Engineer: The target is a cystatin-A2-like protein from Hyperolius riggenbachi, and the site is a stretch of beta sheet with neighbouring loops and a helix. The binder is a nanobody.

Target sequence: MAAETTTEKRCPSAKPHVVGGFGEEHPANKAVEDACHAVKTDFQKKSGENVAMFHPVSYKSQVVSGTNYLIKVDCGSGSYAHIKVHVPLPHAKEQHPTLLSFKLHKKEEDPLVPFEQPVLDV

Starting nanobody: EVQLVESGGGLVQPGGSLRLSCTASGMISGFSYMGWYRQAPGNQRELAATIFSSGSTAYADSVKGRFTISRDKNTVYLQMNSLKPEDTAVYYCHLKLYDSGRKLVNYWGQGTQVTVSS

A model of the two together, with the target as the first chain:
């Protein structure tokens, strides 16, 4: 075997490996709904918002080891959030979606644009 | 073009029940969700209940356990039980969908009055 040190040589960051940019915007689907459901509690904790609705309307995706979703979320009462969620590969040890970042107080018409870095780091 | 046809409002005593219905006519593709917002005089329009294309639902805290939203194809129903005077409002049917061009579009009904008074 090559030594266990291979990961140390190639691990300058804990971020997922990014293969390409975010794609085109699509209507939300089941996978994106599931991702939103999985991170709602974490979103409420980190944002300090209790939301009556937390439902995706649209998304963009990015190929990584798994998938990063950039999601436009309807929070009700005319308020939106843009959230970034990592969904691991199906057979990865870590199976749970992870909330990477978010922006609050968006309007429906605000374009869904990629975040270059975490907006909130709580 | 989508049109929303609402029915079922009216006057009812506290503790009573009403059932609202809303039918979306026209071609609907990319249905995202459909439901009800309400507006009392002097207040902003607020969510009452919505049902998503997946079948899941969302309710305002003020109506949970009393209102039930359901859907049959292009028609949504709002069963309103144990009505209170504070439920008095104009109820607007709301439909959000993607049209064929990947644009989010909102449709609103004309509104139906619900009045709960002793």
């Amino acid at each position: 075997m090559a030594a266990e040190t291979t990961t140390e040589k190639r691990c300058p960051s804990a971020k997922p490996h990014v293969v390409g940019g975010f794609g085109e915007e699509h209507p939300a689907n089941k996978a994106v709904e599931d991702a939103c459901h999985a991170v709602k509690t974490d979103f409420q904790k980190k944002s300090g918002e209790n939301v009556a609705m937390f439902h995706p309307v649209s998304y963009k995706s990015q190929v990584v080891s798994g998938t990063n979703y950039l999601i436009k979320v309807d929070c009700g009462s005319g308020s939106y959030a843009h959230i970034k969620v990592h969904v691991p590969l199906p057979h990865a040890k870590e199976q749970h979606p992870t909330l990477l970042s978010f922006k609050l107080h968006k309007k429906e018409e605000d374009p869904l644009v990629p975040f270059e870095q975490p907006v909130l780091d709580v | 073009e989508v049109q929303l046809v609402e029915s079922g409002g009216g006057l009812v005593q506290p503790g009573g029940s009403l059932r609202l219905s809303c039918t979306a006519s026209g071609m609907i593709s990319g249905f995202s969700y459909m439901g009800w917002y309400r507006q009392a005089p002097g207040n902003q329009r607020e969510l009452a209940a919505t049902i998503f294309s997946s079948g899941s639902t969302a309710y305002a805290d003020s109506v949970k356990g009393r209102f039930t939203i359901s859907r049959d194809k292009n028609t949504v129903y709002l069963q309103m039980n144990s009505l209170k005077p504070e439920d008095t409002a104009v109820y607007y049917c709301h439909l959000k969908l993607y049209d064929s061009g990947r644009k989010l579009v909102n449709y609103w009904g004309q509104g139906t009055q619900v009045t709960v008074s002793s």

Analyst: Every structure and binding effect here is computed by a predictive model, not measured. Numbering runs sequentially along each chain, without an antibody scheme. At the start, the nanobody's three binding loops, CDR1, CDR2 and CDR3, gather around target M53, H55 and V57, with polar contacts to the acidic E33, D74 and E108.

Engineer: How does the nanobody fare with F52Q+Y98R?

Analyst: F52 in CDR2 rests against target M53 and H55, and Y98 in CDR3 against target P27 and S58. Predicted affinity is far lower than for the starting design, and the mutant has no reliable placement on the target. Trading two aromatic rings for flexible polar chains probably costs packing, though the pair cannot show each substitution's share.

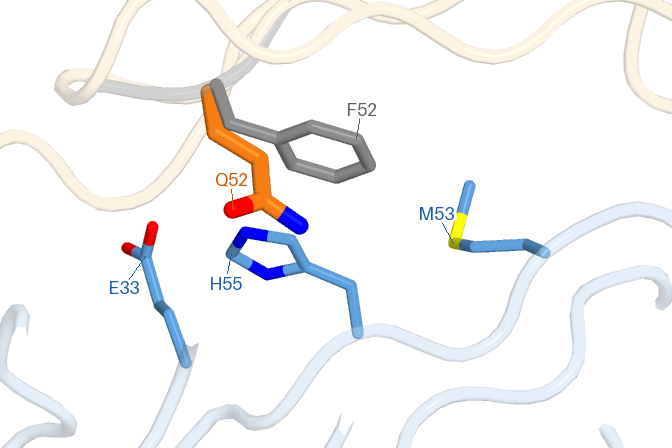
F52Q laid onto the earlier pose, with the old side chain gray, the new one orange, and target E33, M53 and H55 blue. Only one of the repeated predictions is pictured each time, with dashes for its possible hydrogen bonds; the text follows the consensus of the predictions, so the two can differ.

Engineer: What about Y98P on its own?

Analyst: This replaces the ring lying on target P27 and S58, and the mutant ranks lower than the start. Proline keeps the P27 contact but loses S58. It likely has too little reach, and may also constrain the CDR3 backbone.

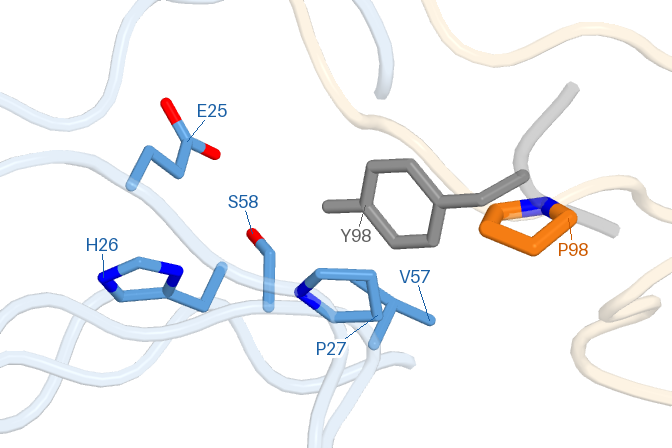
Y98P beside target E25, H26, P27, V57 and S58.

Engineer: And F52N?

Analyst: A short amide takes the place of the ring on target M53 and H55. That is expected to reduce affinity sharply, and no dependable pose emerges. Changing this position alone is enough to upset the modelled complex, probably because asparagine cannot supply a broad nonpolar face.

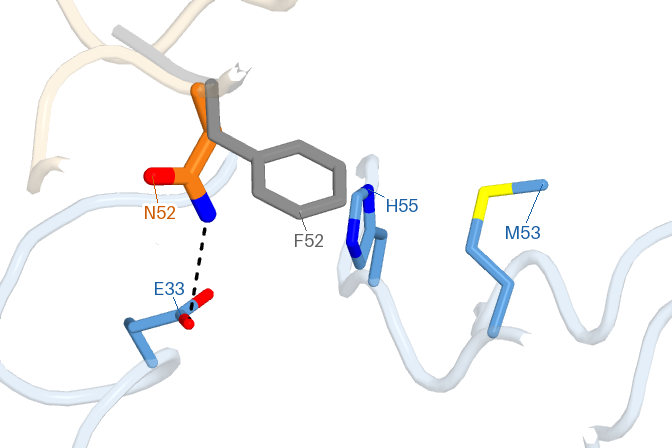
F52N with target E33, M53 and H55.

Engineer: What happens with T50L+R102K?

Analyst: T50 in CDR2 touches target M53, while R102 in CDR3 has no consistent partner. Predicted affinity is lower. Neither new residue holds a contact, the nanobody shifts, and its Y33 comes away from target V57. Leucine may be too bulky for the space threonine fills, but its effect is not separated from the lysine's.

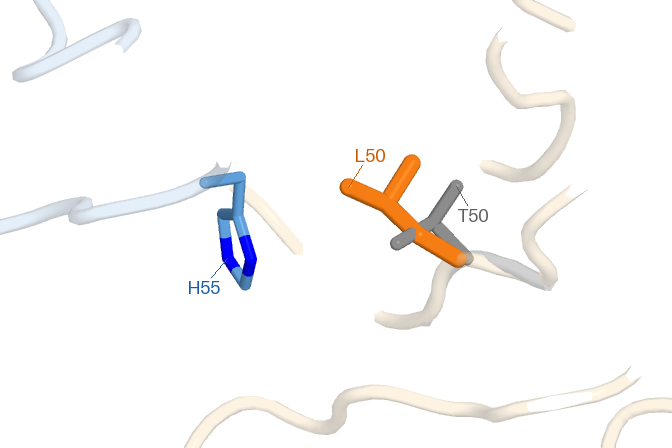
T50L near target H55, with the old binder laid onto the new pose.

Engineer: How about A58T+L104M?

Analyst: Binder A58 in CDR2 only grazes target A52, whereas L104 in CDR3 sits against target V57 and E108. The mutant ranks far lower, with its position on the target uncertain. Flexible methionine may fit V57 less snugly, or threonine may crowd the edge of the interface.

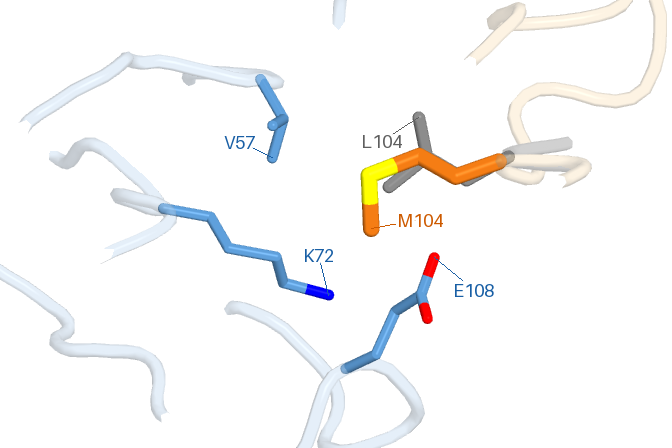
L104M among target V57, K72 and E108.

Engineer: What does S53Q+S54K do?

Analyst: Of these CDR2 serines, S53 has no stable contact and S54 hydrogen-bonds to E33 on the target's helix. Predicted affinity is much lower, and there is no trustworthy pose. Lysine might seem a natural partner for glutamate, but target K30 is also nearby, and two long side chains may not fit where the serines do.

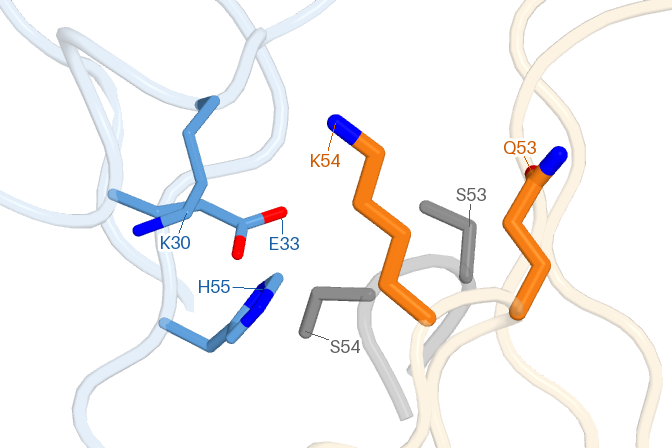
S53Q+S54K laid onto the earlier pose, near target K30, E33 and H55.

Engineer: Moving to CDR1, what about Y33I?

Analyst: Binder Y33 lies against target M53, V57 and D74, and hydrogen-bonds to D74. The substitution is expected to reduce affinity greatly, leaving no well-defined complex. Isoleucine is hydrophobic but has neither the ring nor the hydroxyl, so this spot seems to need tyrosine's combination of packing and polar reach.

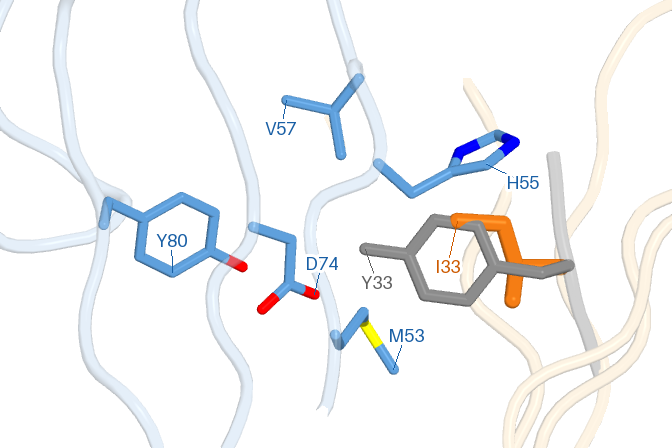
Y33I laid onto the earlier pose, with target M53, H55, V57, D74 and Y80.

Engineer: And F31I, in the same loop?

Analyst: F31 makes no lasting contact with the target. The mutant ranks far lower and cannot be placed with confidence, so the starting design remains the running best. The contacts do not explain this, although an effect on the shape of CDR1 is possible.

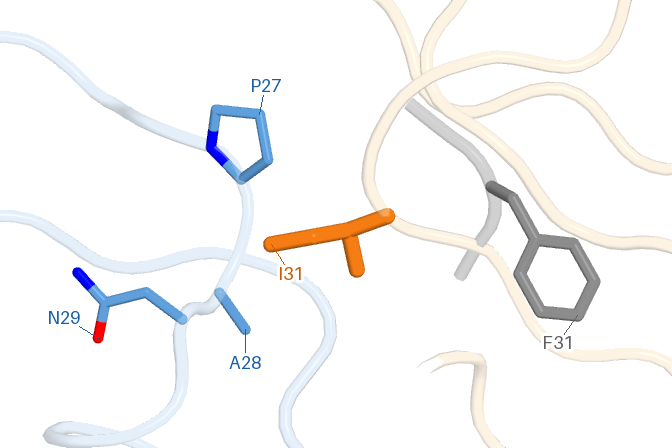
F31I near target P27, A28 and N29.

Engineer: What comes of Y98F?

Analyst: This removes just the hydroxyl from the ring on target P27 and S58. Predicted affinity is higher, and the mutant becomes the running best. F98 keeps both contacts and adds target E25 and H26. Elsewhere, binder T50 now meets target H55, and binder S54 meets target K30. Without a hydroxyl to accommodate, the ring can plausibly settle closer along the target loop.

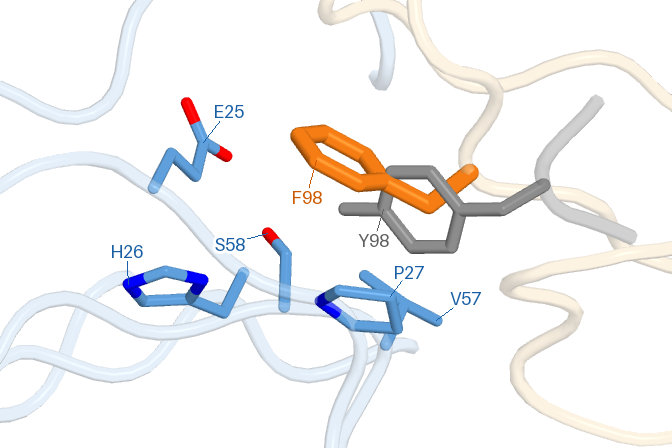
Y98F beside target E25, H26, P27, V57 and S58.

Engineer: With F98 carried forward, how does F52H fare?

Analyst: In the running best, F52 leans on target E33 and H55. Histidine ranks far lower and yields no convincing pose. It is aromatic, but smaller and more polar than phenylalanine. Taken with the asparagine and glutamine mutants, this suggests that the position needs a large hydrophobic surface.

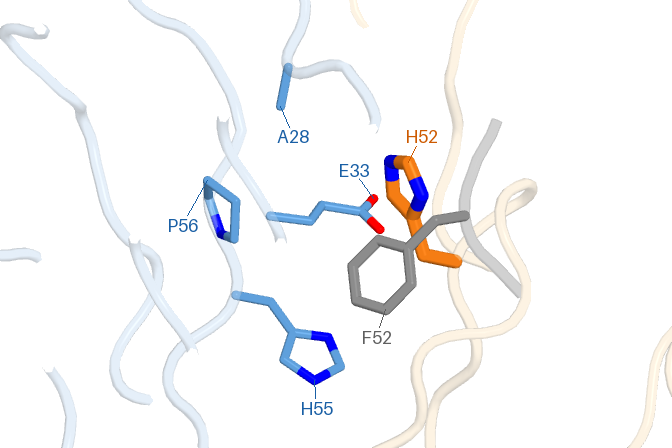
F52H with target A28, E33, H55 and P56.

Engineer: What about S32I?

Analyst: S32 in CDR1 touches target V57 and hydrogen-bonds to its backbone. The substitution is expected to enhance affinity, so it joins Y98F in the running best. I32 gives up the hydrogen bond but stays against V57. A branched nonpolar chain next to valine probably gains more from burial than the serine gains from its bond.

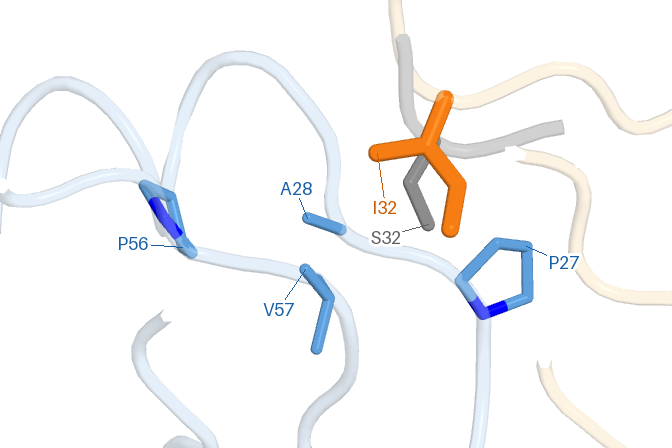
S32I beside target P27, A28, P56 and V57.

Engineer: And F31I+D99G on that background?

Analyst: Neither F31 nor D99, in CDR3, has a regular partner on the target. The mutant ranks higher and is the new running best. The new residues make no steady contacts either, but binder F52 gains target P56 and binder R102 gains target E25, so the effect looks indirect. Glycine may let CDR3 adjust, and it removes a negative charge from a loop facing acidic residues. Still, D99G is never tested alone, and F31I, so damaging earlier, may behave differently with I32 and F98 present.

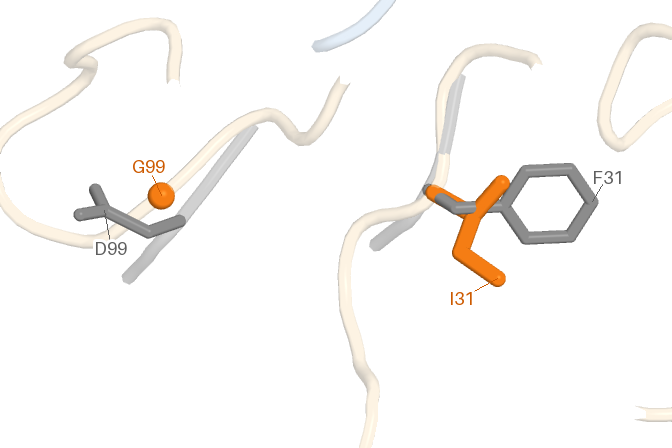
F31I+D99G, with no target residue close enough to be drawn.

Engineer: What is the effect of R102G?

Analyst: R102 now lies along target E24 and E25, forming a salt bridge with E24 and a hydrogen bond to the E25 backbone. Predicted affinity is about the same, and the running best keeps arginine. Glycine merely brushes E25. The lost interactions may be worth little overall, since ordering a long side chain and stripping water from its charge both carry a cost.

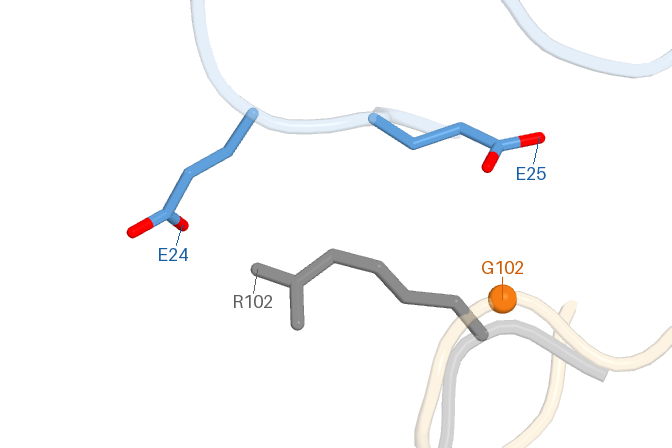
R102G beside target E24 and E25.

Engineer: How does N106Y compare?

Analyst: N106 in CDR3 hydrogen-bonds to target E108. The mutant ranks lower than the running best. Tyrosine rests against E108 without that bond, and binder Y33 loses its contact with target V57. A compact hydrogen-bond donor seems to suit this carboxylate better than a bulky ring.

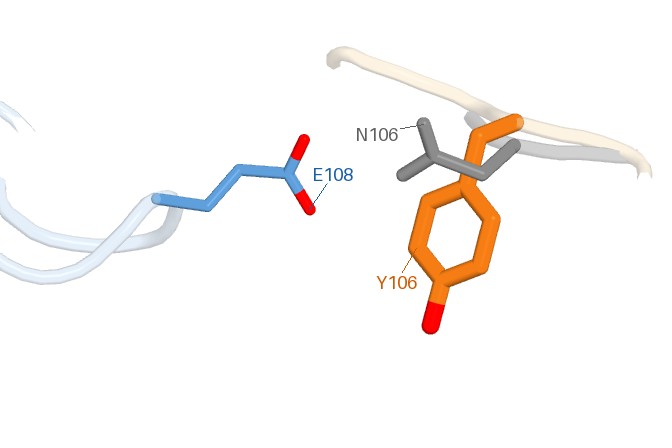
N106Y next to target E108.

Engineer: And its neighbour, V105L?

Analyst: V105 has no persistent contact with the target. Predicted affinity is essentially unchanged, so valine stays. Leucine finds no partner either, as one might expect of a conservative substitution outside the contact surface.

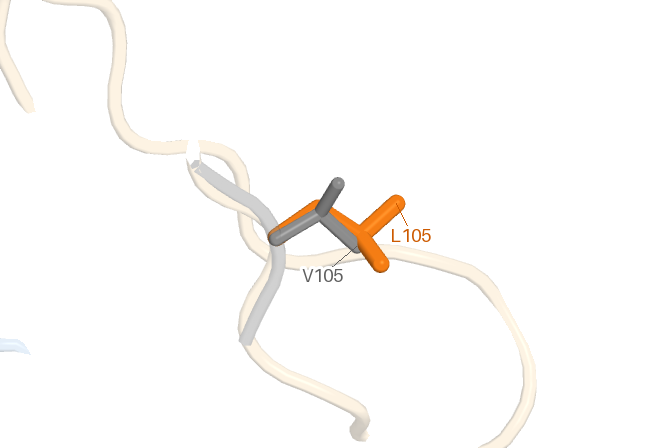
V105L, with no target residue near enough to show.

Engineer: What does F98L do?

Analyst: F98 spans target E25, H26, P27 and S58. With leucine, predicted affinity is lower. It holds on to H26 and P27 but loses E25 and S58. As with proline, being nonpolar is apparently not enough, and a flat ring probably covers this stretch more fully.

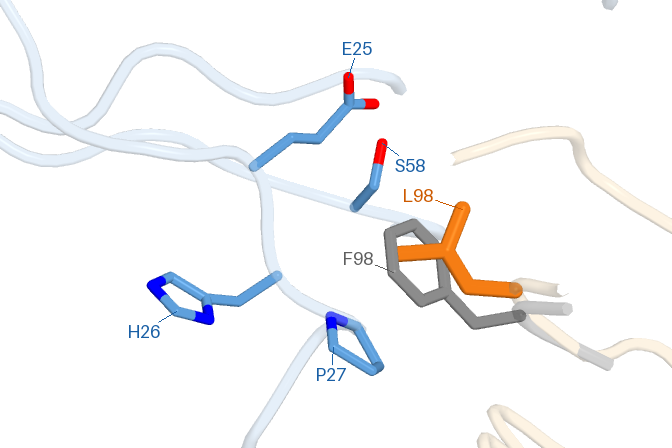
F98L beside target E25, H26, P27 and S58.

Engineer: And the combination F98L+L104D?

Analyst: Along with that same ring, this replaces the leucine lying on target V57 and E108. The mutant ranks far lower than the running best, and its binding pose is unresolved. The drop exceeds that of F98L alone, which points to an added cost from L104D. Aspartate would remove nonpolar cover from V57 and put a negative charge beside E108.

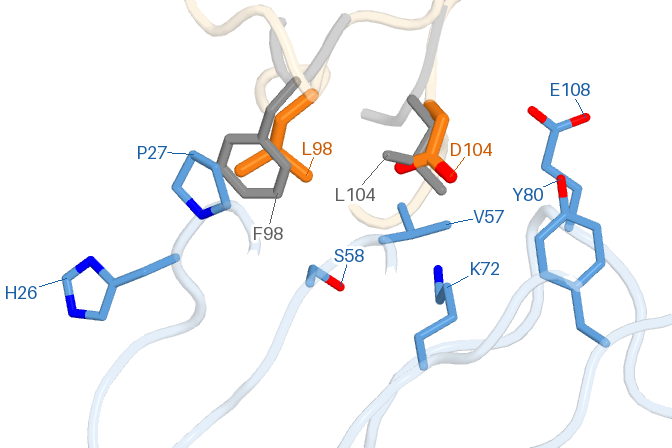
F98L+L104D with target H26, P27, V57, S58, K72, Y80 and E108.

Engineer: Which design is best overall?

Analyst: The one carrying F31I+S32I+Y98F+D99G. Its predicted affinity is far higher than the starting design's, and its interface is modelled with confidence.

Final nanobody: EVQLVESGGGLVQPGGSLRLSCTASGMISGIIYMGWYRQAPGNQRELAATIFSSGSTAYADSVKGRFTISRDKNTVYLQMNSLKPEDTAVYYCHLKLFGSGRKLVNYWGQGTQVTVSS

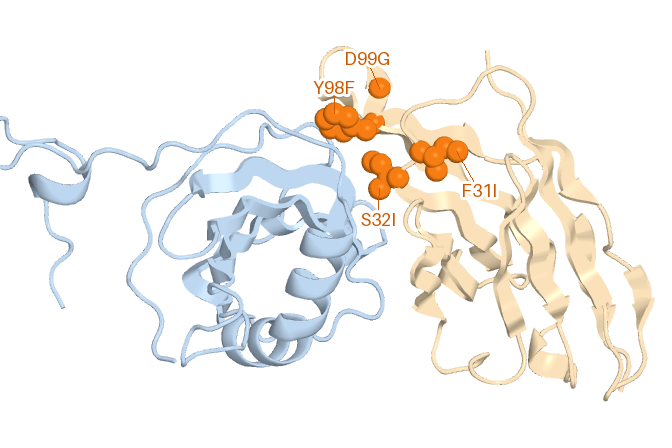
The whole final complex, with the target pale blue, the binder pale orange, and the side chains that differ from the start as orange spheres.

Engineer: So what does this target want from a binder?

Analyst: The predictions favor nonpolar cover for its sheet and the adjoining loop, built around three binder rings. Y33 lies over target M53, H55 and V57 and bonds to D74. F52 meets target E33, H55 and P56. F98 covers target E25 to P27 and S58, where it ranks above tyrosine and leucine. The binder's branched I32 and L104 add packing on target V57.

Around that core, they favor keeping the polar partners. Binder S54 and S56 bond to the target's helix, and binder N106 to target E108. Binder K96 pairs with target D74 and E108 and bonds to Y80, though no mutant tests it. I31 and G99 are favored as a pair in this background despite lacking steady contacts, while binder positions 102 and 105 tolerate glycine and leucine, respectively.

The predictions argue against smaller or more polar replacements for the three rings, and against a bulky ring at binder position 106. With less certainty, because the evidence comes from paired substitutions, they also disfavor an acid at 104 and larger side chains at 50, 53 and 54.